Q: The target is Excise, or possibly one domain of it: MRKAVAQSATPADSPVNEAIRVGLARRRATQGALATHLQLSQPAIHRRMTGKVAWRISELVDVAAFLGLQVSELVADEMASR

The starting design is an antibody Fv: VH: EVQLVESGGGLVQPGGSLRLSCAASGFTISDYEMHWVRQAPGKGLEWVAGIYLGDGAIYYADSVKGRFTISADTSKNTAYLQMNSLRAEDTAVYYCARELEPGSSILGYWGQGTLVTVSS VL: DIQMTQSPSSLSASVGDRVTITCRASQDIEDDLAWYQQKPGKAPKLLISWANSLQSGVPSRFSGSGSGTDFTLTISSLQPEDFATYYCQQYLKYPFTFGQGTKVEIK

How does it sit?

A: Every structure and outcome here is a computed prediction, untested by experiment. H: and L: mark the binder's heavy and light chains, target residues have no prefix, and numbering is sequential along each chain.

CDR-L3 lies along the target's Q39–S41 loop, making backbone hydrogen bonds. In CDR-L1, L:D28, L:E30 and L:D32 form salt bridges with a basic patch of R47, R48 and R56. L:W50 and H:S105 rest against P43, and H:Y59 hydrogen-bonds to T36.

Q: Is L:Y91→R/L:L92→F/L:Y94→W predicted to bind worse?

A: Yes, worse. These CDR-L3 residues keep their backbone bonds, and L:F92 adds contact with L40, A44, R48 and R56. However, L:W94 loses the tyrosine's packing against L40, H:S105 leaves P43, and L:R91 brings positive charge toward a basic surface. Any of these may contribute. The start remains the working design.

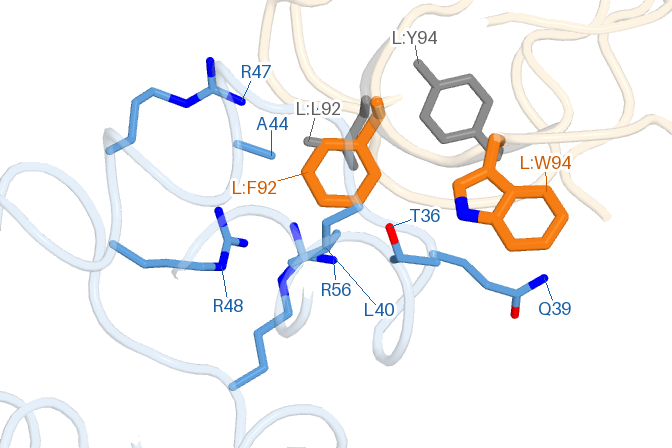
L:L92→F/L:Y94→W near Q39, L40, A44, R48 and R56, with old side chains gray, new ones orange and target residues blue. Each close-up shows one of several predicted models, with close polar atoms joined by dashes; the discussion ignores those that don't recur across predictions.

Q: Is H:S105→Q expected to be better, worse or the same?

A: Far worse. This CDR-H3 serine sits against P43, and with glutamine the antibody has no reliable placement. The longer side chain probably lacks room.

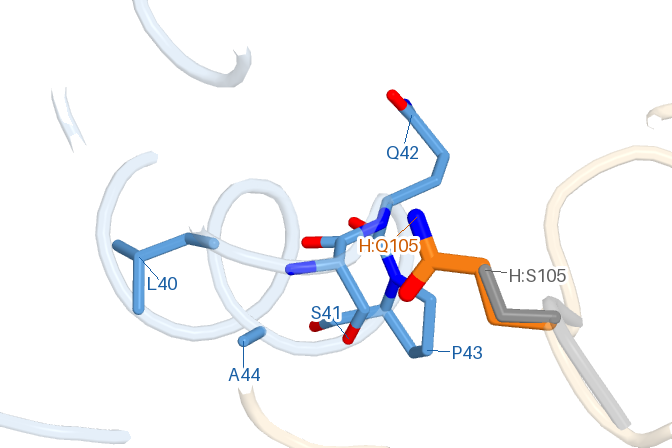
H:S105→Q laid onto the earlier pose, beside S41, Q42 and P43.

Q: Claim: H:D55→N/H:I58→T is a better predicted binder. Agree or disagree?

A: Agree, and it becomes the working design. Both positions lie in CDR-H2, at the rim. The aspartate grazes T30, G32 and A33, while the neutral asparagine grazes G32 and T36. Threonine gives up isoleucine's faint contact with T36. The gains appear elsewhere: H:E33 hydrogen-bonds to Q42, H:Y52 packs against it, and L:D28 makes a backbone bond with R56. The benefit may be indirect, and neither mutation can be credited alone.

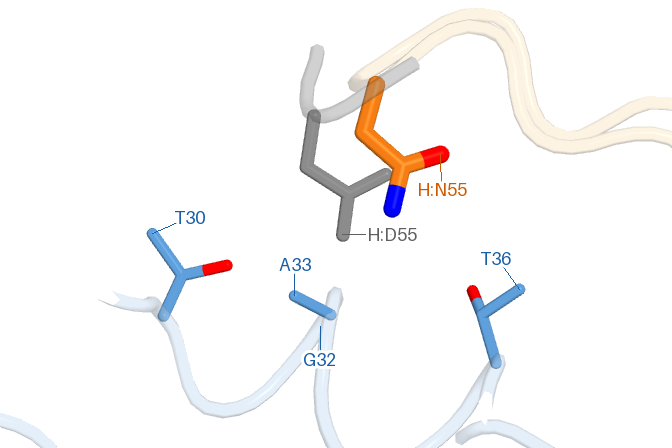
H:D55→N near T30, G32, A33 and T36.

Q: Is H:Y52→Q/H:A57→S/H:S105→N expected to bind worse?

A: Yes, much worse, with no dependable binding arrangement. The mutant removes the ring against Q42, alters an alanine skimming T36 and enlarges the serine at P43. This comparison cannot separate their effects.

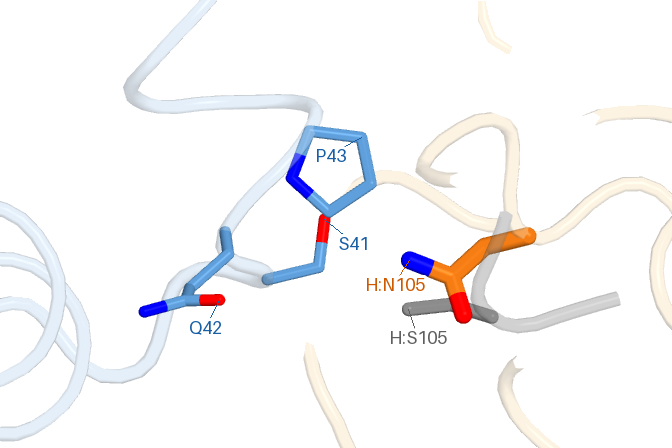
H:S105→N near S41, Q42 and P43.

Q: Does H:G103→T come out better, worse or the same?

A: Worse, by prediction. Both residues only brush Q42 and P43, but H:E33 loses its bond to Q42. A branched side chain may disturb a CDR-H3 shape that glycine allows.

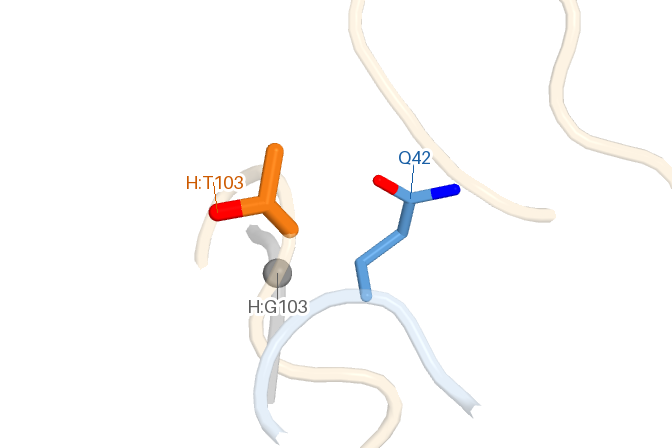
H:G103→T beside Q42.

Q: Claim: H:S105→Y/L:L92→W improves predicted binding. Agree?

A: Disagree; it is far worse, and its position on the target is uncertain. Large rings replace the serine against P43 and the leucine whose backbone holds S41, so crowding at either site is plausible.

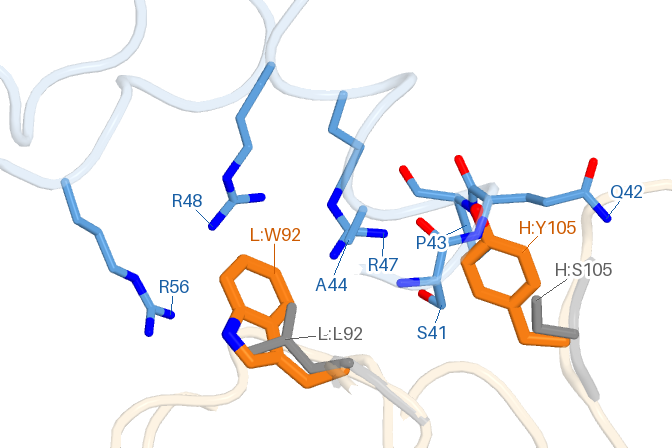
H:S105→Y/L:L92→W laid onto the earlier pose, near S41, P43, A44, R48 and R56.

Q: Does H:E33→Q/L:F96→R weaken modelled binding?

A: Yes, greatly, and no convincing complex emerges. The glutamate bonded to Q42 loses its charge, while the ring against S41 becomes a flexible cation, probably hard to accommodate there.

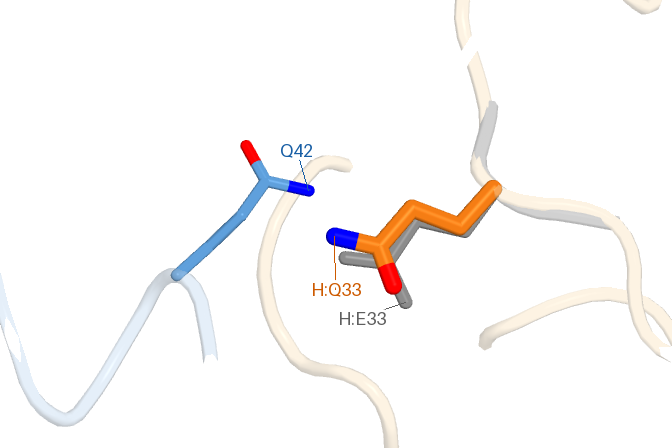
H:E33→Q laid onto the earlier pose, beside Q42.

Q: And H:E33→Q alone: better, worse or the same?

A: Predicted worse, though it still docks. This CDR-H1 residue goes from hydrogen-bonding Q42 to scarcely meeting it, and a new contact between L:W50 and R2 does not compensate. Carboxylate may be the better acceptor here. The milder loss suggests that L:F96→R adds harm in the double mutant.

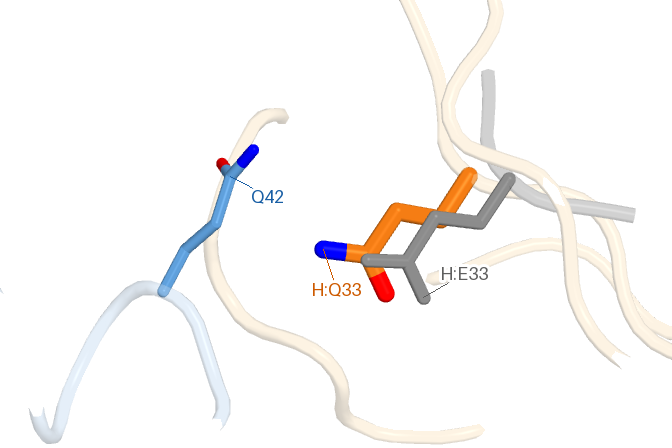
H:E33→Q beside Q42.

Q: Claim: H:S105→N alone binds better in the predictions. Agree?

A: Disagree; it is far worse. Even this modest enlargement at P43 leaves no trustworthy placement. Together with glutamine and tyrosine, it suggests a space that only a small residue fits.

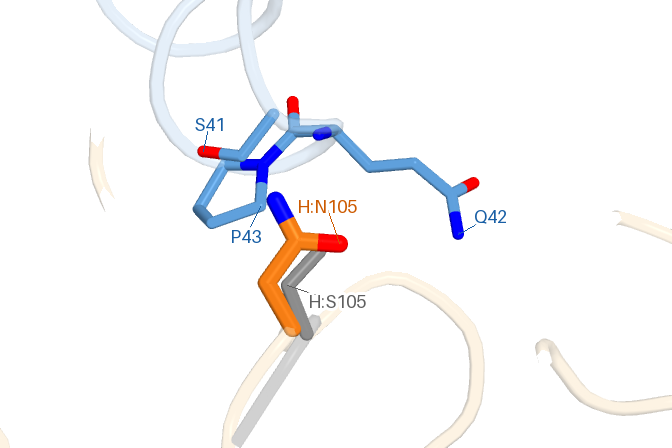
H:S105→N laid onto the earlier pose, near S41, Q42 and P43.

Q: Is L:K93→Y predicted to bind worse?

A: No, better, and it joins the working design. Tyrosine keeps lysine's packing against L40 and also reaches E59, contacting it and forming a hydrogen bond. Removing a positive charge near the target's arginines may help too. The gain comes despite H:E33 and H:Y52 losing hold of Q42.

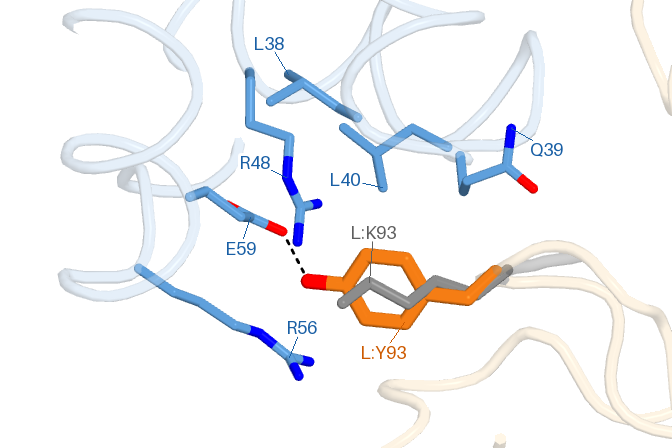
L:K93→Y near L40, R48, R56 and E59.

Q: Is L:L92→F better, worse or the same as that design?

A: Far worse in predicted binding. The backbone bonds to S41 persist and the ring adds packing against L40, A44, R48 and R56, but L:Y93 loses E59 altogether. Bulk here may displace a more useful neighboring interaction, consistent with the earlier mutants carrying rings at this position.

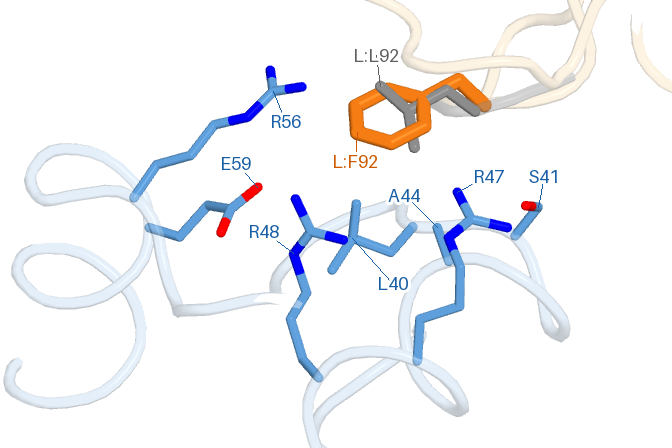
L:L92→F among L40, S41, A44, R48, R56 and E59.

Q: Claim: H:T58→N/H:G103→M/L:Y94→D improves computed binding. Agree?

A: Disagree; it is much worse and cannot be placed with confidence. H:T58 has no stable contact to lose, H:G103 skims Q42 and P43, and L:Y94 lies against Q39, L40 and S41. Trading that ring for a short acid is a likely cost, as is replacing the glycine, but neither is isolated.

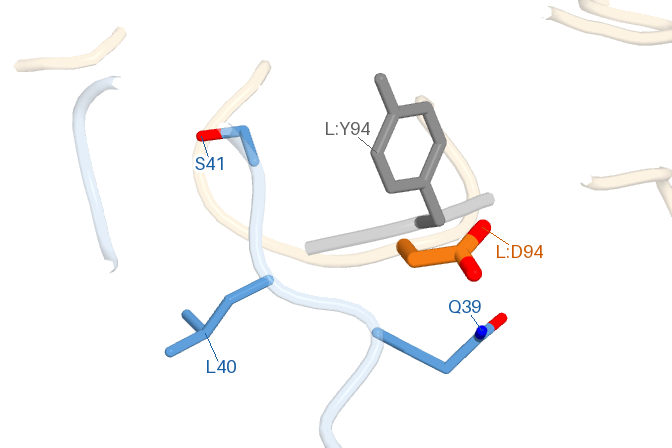
L:Y94→D laid onto the earlier pose, beside Q39, L40 and S41.

Q: Is H:Y59→F/L:Y91→F/L:L92→I expected to bind worse?

A: No, better, and all three enter the working design. H:F59 gives up the hydrogen bond to T36 but packs against both T36 and Q39. L:F91 adds contact with P43, and both it and L:I92 retain the backbone bonds to S41. H:E33 and H:Y52 also regain Q42. Less polar rings may settle more closely here, though the credit belongs to the set.

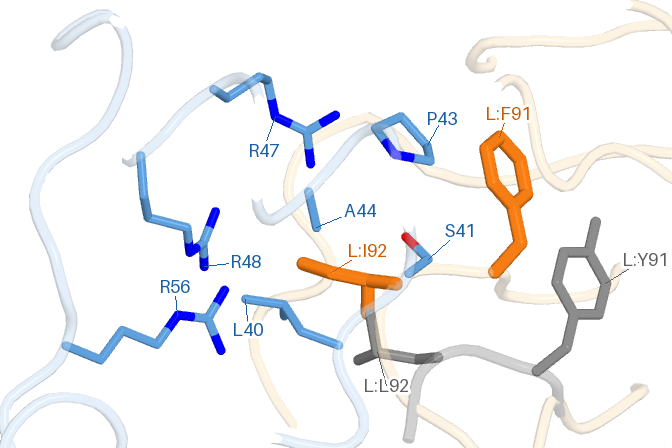
L:Y91→F/L:L92→I near L40, S41, P43 and A44.

Q: Is L:D31→N/L:Y93→K/L:Y94→I better, worse or the same?

A: Predicted worse. Neutralizing L:D31 removes a salt bridge with K3, restoring lysine forfeits E59, and L:I94 keeps its backbone bond to Q39 but misses L40. H:F59 also slips off Q39. Each loss could matter.

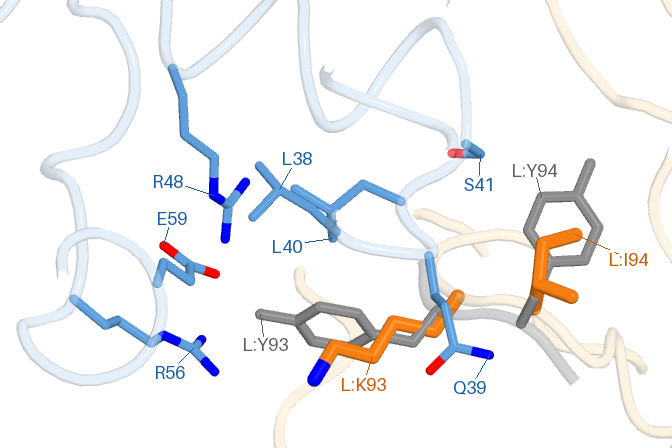
L:Y93→K/L:Y94→I near Q39, L40, S41 and E59.

Q: Claim: H:S104→G is a better predicted binder. Agree?

A: Disagree; it is about equal and is not kept. Either residue hardly reaches P43, so this side chain seems to offer little. H:E33 loses its Q42 bond without evident cost.

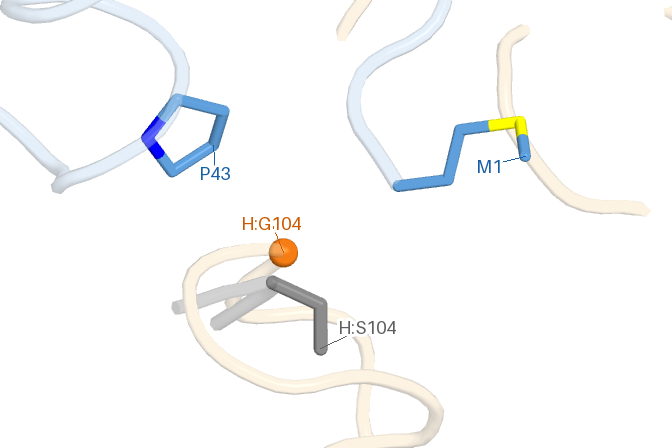
H:S104→G near M1 and P43.

Q: Does H:F59→W make predicted binding worse?

A: No, about the same, so the working design stands. Tryptophan only grazes T36 and Q39, where phenylalanine packs, and H:E33 and H:Y52 release Q42. The contacts do not explain why the result holds level.

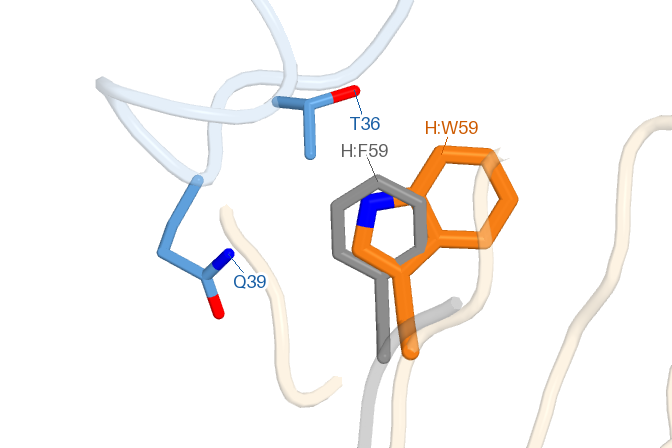
H:F59→W beside T36 and Q39.

Q: Which design is best overall?

A: The one carrying H:D55→N/H:I58→T/H:Y59→F/L:Y91→F/L:L92→I/L:K93→Y. It has a confidently modelled interface and is predicted to bind far better than the start: VH: EVQLVESGGGLVQPGGSLRLSCAASGFTISDYEMHWVRQAPGKGLEWVAGIYLGNGATFYADSVKGRFTISADTSKNTAYLQMNSLRAEDTAVYYCARELEPGSSILGYWGQGTLVTVSS VL: DIQMTQSPSSLSASVGDRVTITCRASQDIEDDLAWYQQKPGKAPKLLISWANSLQSGVPSRFSGSGSGTDFTLTISSLQPEDFATYYCQQFIYYPFTFGQGTKVEIK

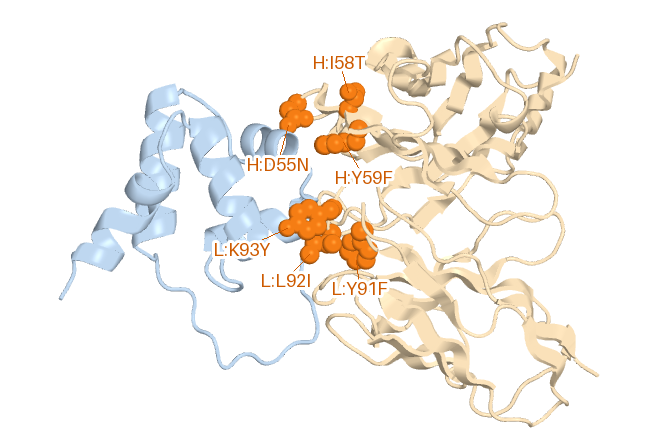
The final complex, with the target pale blue, the binder pale orange and side chains that differ from the start as orange spheres.

Q: What does this target want from a binder?

A: The predictions favor a CDR-L3 backbone bonded to Q39 and S41, with an aliphatic residue at L:92, tyrosine at L:93 reaching E59, tyrosine at L:94 covering L40, and phenylalanine at L:96 against S41. Acidic CDR-L1 residues complement K3, R47, R48 and R56. Around P43, the favored arrangement combines the rings of L:W50 and L:F91 with small H:S105 and flexible H:G103. An aromatic at H:59 suits T36 and Q39, and glutamate is preferred to glutamine at H:33, although its bond to Q42 comes and goes.

They disfavor enlarging H:S105 or putting a ring at L:92, even one that adds contacts. Charged replacements at L:91, L:94 and L:96 also look risky, though that evidence comes only from combined mutations.